The target is the DUF4327 domain-containing protein from Oscillatoriaceae.

Target sequence: MTQQVCHSMDKLQRQVRSLVESKILKPTDSLWKIAFLYGDEWAYWKKELLEFGFSMKDPVVHLLAVETWEEDE

Starting antibody Fv (HC and LC, each numbered sequentially): VH: EVQLVQSGAELKKPGESLKISCKASGYSFRYNYIVWVRQMPGEGLEWMGSISLRKSKTRYSLSFEGRVTFSVDKSTTTAYLQWSSLKVSDSAIYYCARGPSPGFPYGRLGPWGQGTLVTVSS VL: DIVMTQSPSSLSASVGDRVTITCRASQSNIKNLNWYQQKPGKAPKVLIYAASYLQSGIPSRFSGSGSGSHFTLTISSLQPEDFATYYCQERDSSNTYTFGQGTKVEIK

In silico complex, binder last:
Amino acid sequence: MTQQVCHSMDKLQRQVRSLVESKILKPTDSLWKIAFLYGDEWAYWKKELLEFGFSMKDPVVHLLAVETWEEDE
Amino acid sequence: EVQLVQSGAELKKPGESLKISCKASGYSFRYNYIVWVRQMPGEGLEWMGSISLRKSKTRYSLSFEGRVTFSVDKSTTTAYLQWSSLKVSDSAIYYCARGPSPGFPYGRLGPWGQGTLVTVSS
Amino acid sequence: DIVMTQSPSSLSASVGDRVTITCRASQSNIKNLNWYQQKPGKAPKVLIYAASYLQSGIPSRFSGSGSGSHFTLTISSLQPEDFATYYCQERDSSNTYTFGQGTKVEIK
């Protein structure tokens, strides 16, 4: 069986959503603020966000609003 | 930073073929689309279509389907816009722009290439 | 097909004036509307996205509002560098794009 695993960005999105729900982050905070959570792994996540077209100045809510990470059709 | 650099101005005669390029540099554009936009002299912006960089999947506006071809060379991260037989009415500036995936509600076009002026005259 | 209609087609205003440009869609459920500025001889650049979000690096005198089929771009205090043509643009769920016909803003 092929496992239809969530895109790796789904993991980031869920983690960030949890931080917003816990009020550790605000939806209006800039994406760069999540860097404190990831230490050595931040370089990987920053690169992925930039390749999806995010700016580090974009608010966290833009990440949370993504409906799909894979191309449809 | 992602930059889109387009090929230089073209002076062509009707009936000739043409292929112009849009090279992405900086971060990869594999999760994005290249969008082609025409601007005829003194006119507004007109969407021609899009090509997905990851899957090379094309979408043409009805006005341009069958009249142009989009393609991508993934090894050079370069998108191409191609005519098999130019007409005088193809004289315009052609822009490429980075476009977002369909699942991104806050998506917008940008950055843009600098434009390629195509002049077709007999 | 969605038609995007801007008004006015052109306007002249003085430095310091408040300028409002409207964009009307032929359909009432537009969800993704963007505004672009284009100066003569240059590629467009985004000012406002998703109707009301200001693009990073754009002066705060630019703002956007609206929903459904009616949207506005406002320049609260026109500056000499705001001489340009402005375009609204929608993107539908099939990732197709439609631009308005443009509004040329001239500074007196």

All structures and binding outcomes here are computer predictions, not measurements.

In round 1, upon HC Y33D + K57D + F104K, the complex is predicted to form far less readily, so the start remains the running best. HC F104, in CDR-H3, sits against target F52, F54, V66 and W69, and HC K57 hydrogen-bonds to the target's E73 backbone. The variant cannot be placed reliably, but lysine in a hydrophobic patch and aspartates beside an acidic tail are plausible liabilities.

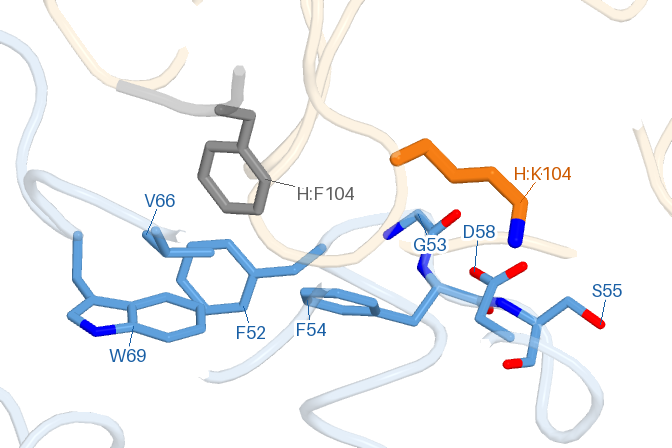
HC F104K laid onto the earlier pose, with the old side chain gray, the new one orange and target residues including F52, F54, V66 and W69 blue. These views use one predicted model apiece and draw its polar contacts as dashes; the text goes by what most predictions agree on, which may be fewer bonds.

Carrying HC S52H + F104E + Y106L in round 2, the binder is expected to attach less firmly. HC E104 still meets target F52 and F54 but leaves V66 and W69, and lies near D58, which probably repels it. HC L106 keeps the tyrosine's contact with target H62 but not A65.

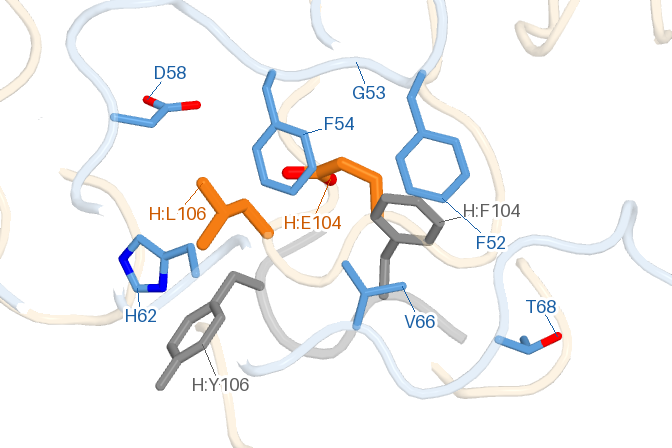
HC F104E + Y106L with target F52, F54, D58 and H62.

The computed binding call for round 3, HC G99A + F104I + G110T, is a loss. Isoleucine reaches the same target residues as phenylalanine, and the other edited positions make no lasting contact. Backbone hydrogen bonds rearrange, so replacing the glycines may alter the shape of CDR-H3.

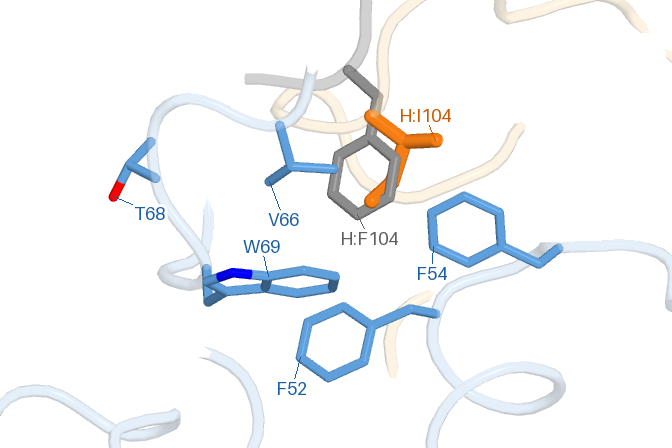
HC F104I with target F52, F54, V66 and W69.

In round 4, upon HC N32G + R98K + R108A, the modelled complex forms less readily. HC N32 and R98 only graze the target around G53, whereas HC R108 forms a salt bridge with target D58. Alanine cannot supply that charge, a possible cause, though the variant's geometry is uncertain.

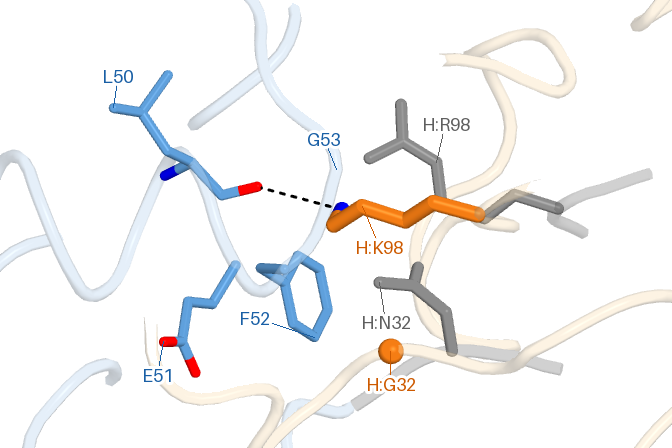
HC N32G + R98K with target L50, E51, F52 and G53.

Carrying HC G99A + F104I + Y106W in round 5, the binder is predicted to attach less firmly. HC I104 now reaches only target F54 and V66, while HC W106 gains a hydrogen bond to target H62 and loses A65. Thinner hydrophobic packing may outweigh the new bond.

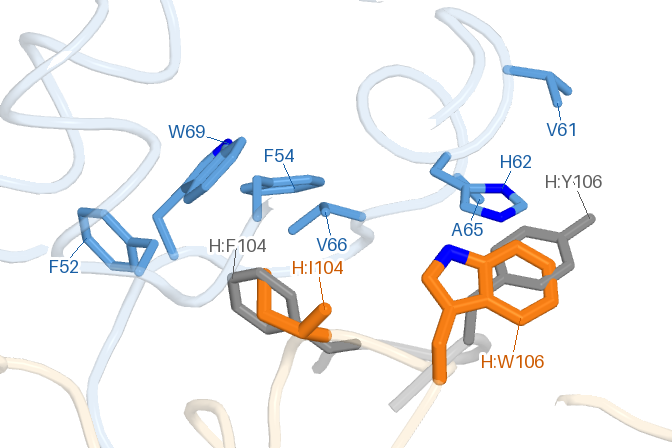
HC F104I + Y106W with target F54, H62, A65 and V66.

The computed call for round 6, HC R30Y + F104Y, is a large loss. The edits remove the CDR-H1 arginine's salt bridges to target E48 and E51 and add a hydroxyl to a ring in hydrophobic surroundings. Either could be costly, and no dependable structure emerges to distinguish them.

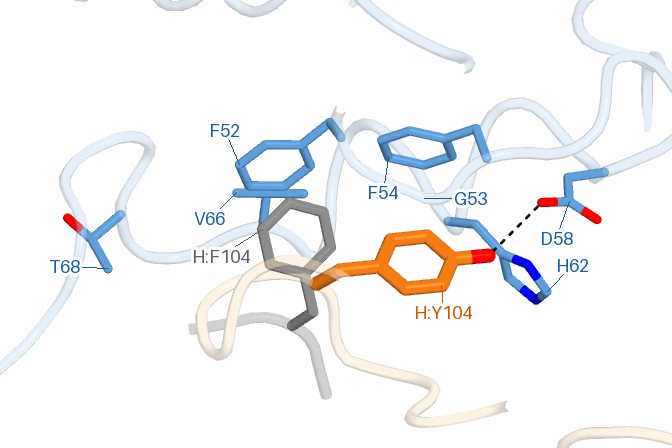
HC F104Y with target F52, F54, D58 and H62.

In round 7, upon HC R30M + Y33P + Y106N, the complex is expected to form far less readily. Methionine cannot keep those salt bridges, proline may distort CDR-H1, and asparagine lacks the ring that lies against target H62 and A65. These are inferences from the old contacts, since the new ones are unresolved.

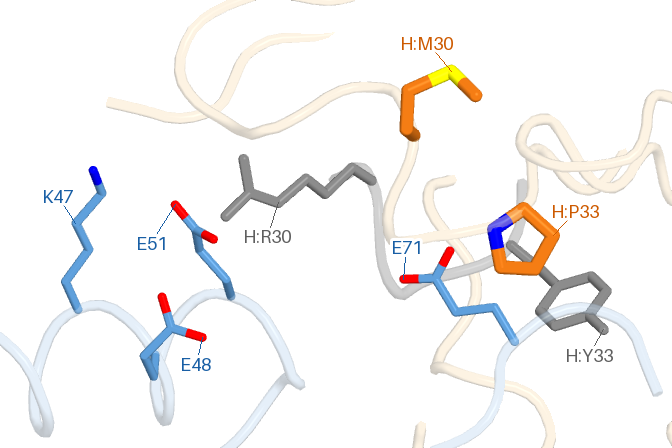
HC R30M + Y33P with target K47, E48, E51 and E71.

Carrying HC Y31W + P100S in round 8, the modelled binder attaches less firmly. Tryptophan rests on target E51 and F52 as tyrosine does, and HC position 100 has no steady partner either way. Elsewhere, HC Y106 leaves target A65 and LC Y53 leaves target H62, but other contacts appear, so the cause is unclear.

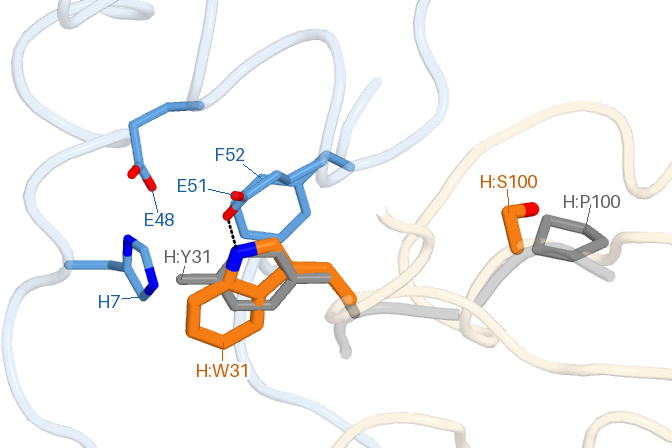
HC Y31W + P100S with target E48, E51 and F52.

The predicted call for round 9, HC R30Y + K55Y + Y106L, is a loss. HC L106 preserves packing against target H62 and A65. However, HC Y30 offers nothing in place of the salt bridges, and HC Y55 touches target E71 without lysine's hydrogen bond to its backbone. The missing polar contacts may be responsible.

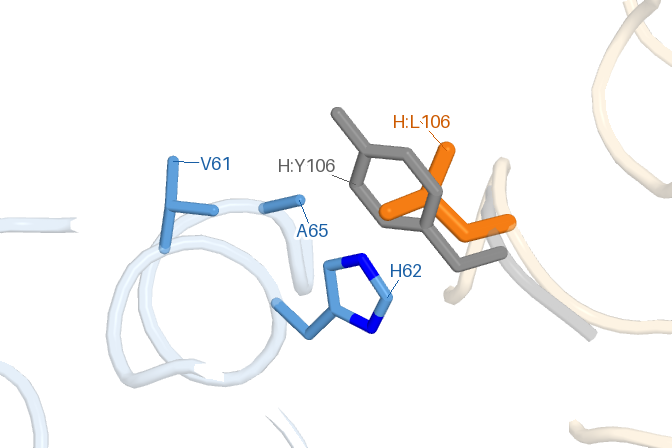
HC Y106L with target V61, H62 and A65.

In round 10, upon HC R30T + Y31S + R59P, the complex is predicted to form far less readily. No trustworthy pose results. The small side chains presumably give up CDR-H1's charge pairing and its packing against target E51 and F52, while proline at HC 59, off the interface, may strain the backbone.

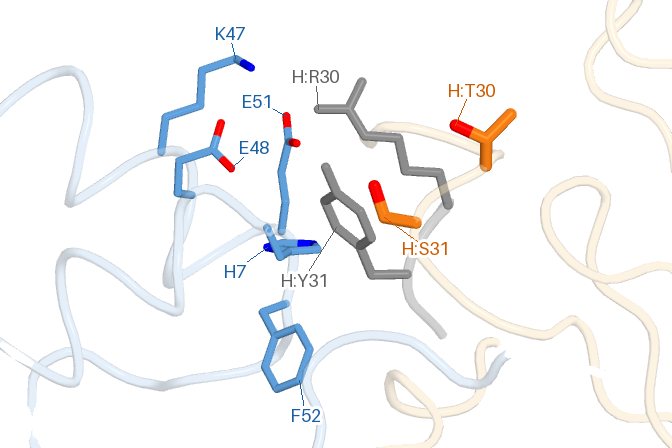
HC R30T + Y31S with target E48, E51 and F52.

Carrying HC G103D + LC Y53V in round 11, the binder is expected to attach far less firmly. In the starting design, still the running best, HC G103 shares a backbone hydrogen bond with target E67 and LC Y53 leans on target H62. The variant's placement is uncertain, but added negative charge near an acidic stretch and the missing ring could both hurt.

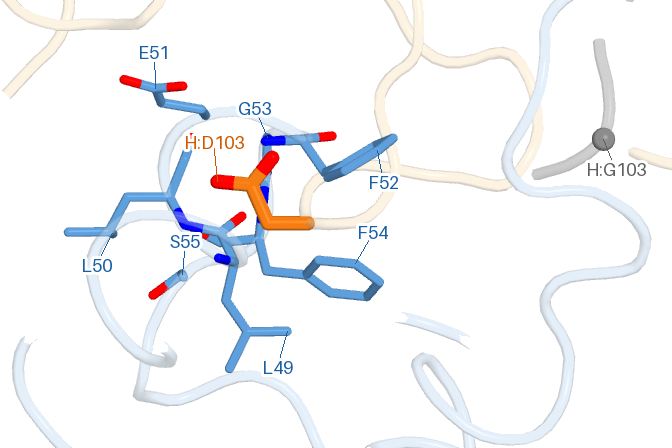
HC G103D laid onto the earlier pose, with target L49 through S55.

The computed call for round 12, HC R30Y + G103N + F104Y, is a gain, and this variant becomes the running best. The pose shifts. In place of glycine's bond to target E67, HC N103 packs against target F52 and T68 and hydrogen-bonds to the E70 backbone. HC Y104 keeps target F52 and F54, exchanges V66 and W69 for G53 and H62, and hydrogen-bonds to D58. HC Y30 only brushes target E51.

This variant differs from that of round 6 only by HC G103N, so asparagine makes the difference in this background. Its neutral amide may anchor the loop where the HC Y104 hydroxyl can find a partner. Whether it helps without the tyrosines is untested.

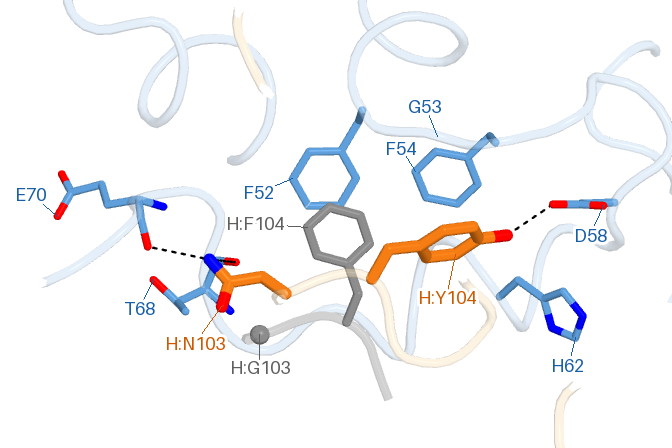
HC G103N + F104Y with target F52, F54, D58, H62, T68 and E70.

In round 13, upon HC R98K + P102G, the modelled complex forms less readily than with the new running best. Lysine retains arginine's hydrogen bond to the target's L50 backbone and adds contact with E51, but glycine loses proline's packing against target E71. A more flexible CDR-H3 may contribute to the loss.

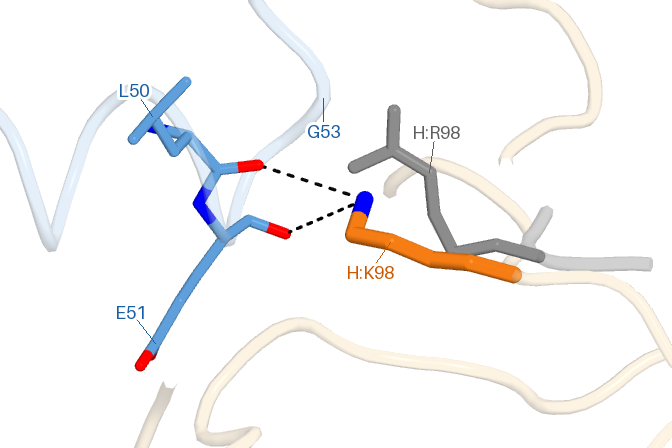
HC R98K with target L50, E51 and G53.

Carrying HC Y30F + HC Y104W + LC Y49S in round 14, the binder is predicted to attach far less firmly. HC F30 remains peripheral. HC W104 still covers target F52 through F54 but loses D58 and H62, and LC S49 gives up the framework tyrosine's packing and hydrogen bond with target H62. Weaker support around those target residues is a likely explanation.

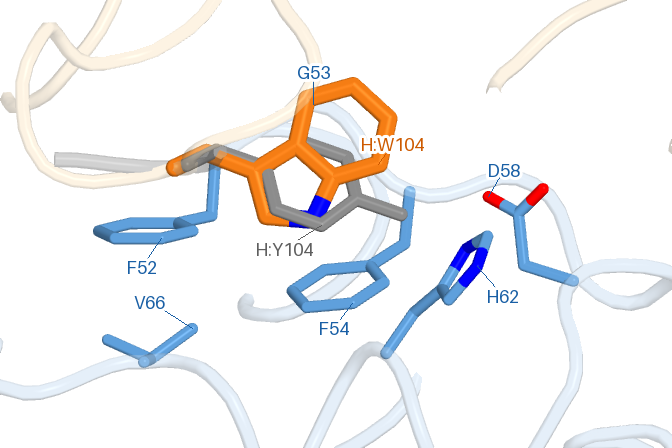
HC Y104W with target F52, F54, D58 and H62.

The computed call for round 15, HC P100S + LC N32Q, is a large gain, and both edits join the running best. HC S100 settles against target G53, which proline only grazes, while LC position 32 has no steady contact before or after. HC Y30 now packs against target K47 and L50 and shares a backbone hydrogen bond with E51, although some other contacts lapse. Removing proline may let the loops reseat in this pose. Still, HC P100S also appears in the round 8 loss, and neither edit is tested alone.

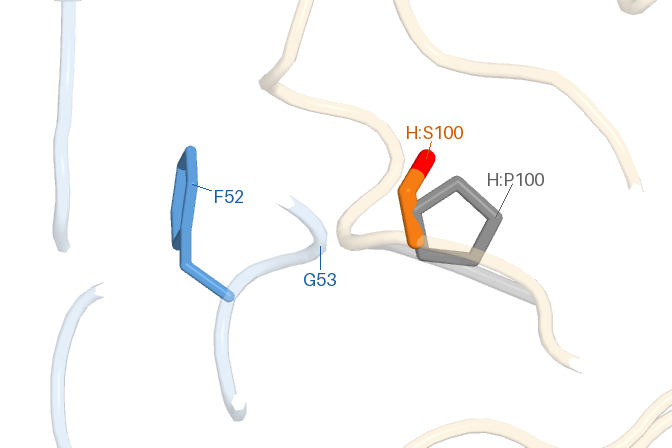
HC P100S with target F52 and G53.

In round 16, upon HC Y30W + N103D + Y104R, the complex is expected to form far less readily. The variant has no well-defined binding mode. Aspartate cannot donate the hydrogen bonds that HC N103 probably offers the target's T68 and E70 backbone, and arginine may fit poorly against target F52 and F54, even with D58 nearby. The bulkier HC W30 could also disturb packing at target K47 and L50.

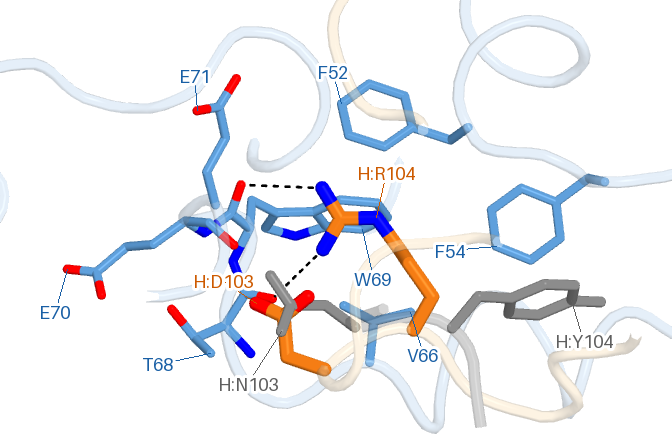
HC N103D + Y104R with target F52, F54, T68 and E70.

Carrying HC Y30R + HC Y106W + LC Q32N in round 17, the modelled binder attaches far less firmly. HC R30 recovers a salt bridge with target E48 at the expense of tyrosine's contacts, the pose shifts, and HC R54 loses its salt bridge with target E51. HC W106 again trades target A65 for a hydrogen bond to H62, while LC N32 stays off the interface. The restored charge pair apparently cannot compensate.

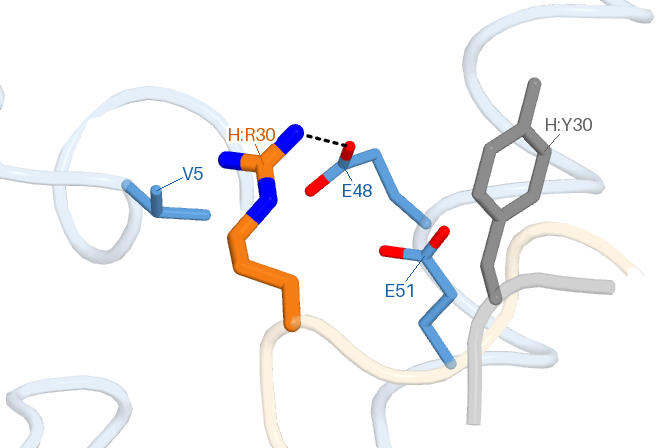
HC Y30R, with the old binder laid onto the new pose, beside target V5, E48 and E51.

The predicted call for round 18, HC P105L + R108N, is a large loss. Leucine scarcely reaches target A65, where proline packs, and asparagine loses the salt bridge to target D58. HC Y30 and R98 also shed contacts, suggesting that the disturbance spreads beyond the edited positions.

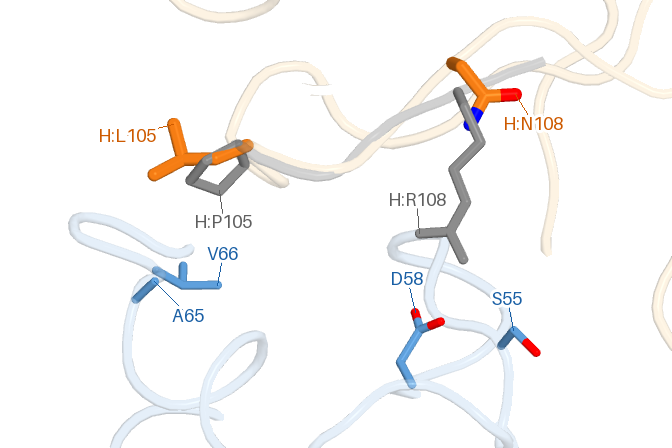
HC P105L + R108N with target S55, D58, A65 and V66.

The best design overall comes from round 15. It carries HC R30Y + P100S + G103N + F104Y with LC N32Q, and is predicted to bind far better than the start.

Final design: VH: EVQLVQSGAELKKPGESLKISCKASGYSFYYNYIVWVRQMPGEGLEWMGSISLRKSKTRYSLSFEGRVTFSVDKSTTTAYLQWSSLKVSDSAIYYCARGSSPNYPYGRLGPWGQGTLVTVSS VL: DIVMTQSPSSLSASVGDRVTITCRASQSNIKQLNWYQQKPGKAPKVLIYAASYLQSGIPSRFSGSGSGSHFTLTISSLQPEDFATYYCQERDSSNTYTFGQGTKVEIK

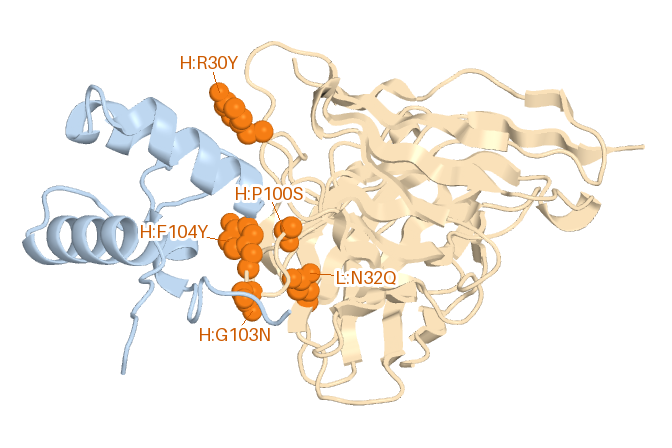
The whole final complex, with the target pale blue, the binder pale orange and side chains that differ from the start as orange spheres.

The predictions favor a binder whose CDR-H3 covers target F52, G53 and F54 while satisfying the polar groups around them. That means tyrosine at HC 104, reaching target D58, together with a neutral hydrogen-bond donor, asparagine, at HC 103. Serine at HC 100 and glutamine at LC 32 are favored as a pair in that setting, where tyrosine at HC 30 packs against target K47 and L50.

Around this core, the predictions favor keeping tyrosines at HC 106, LC 49 and LC 53 against target H62, and proline at HC 105 against target A65. Basic side chains suit the acidic rim: HC R108 pairs with target D58, HC R54 with target E51 and HC K55 with target E73, while HC K57 and R98 hold the target's backbone.

They disfavor aspartate at HC 103, charged residues, isoleucine or tryptophan at HC 104, and replacement of HC Y106 or R108. Each of these warnings comes from combined edits, so individual costs remain uncertain. HC 103 and 104 are best judged together, since the tyrosines at HC 30 and 104 accompany a large predicted loss with HC G103 and a gain with HC N103.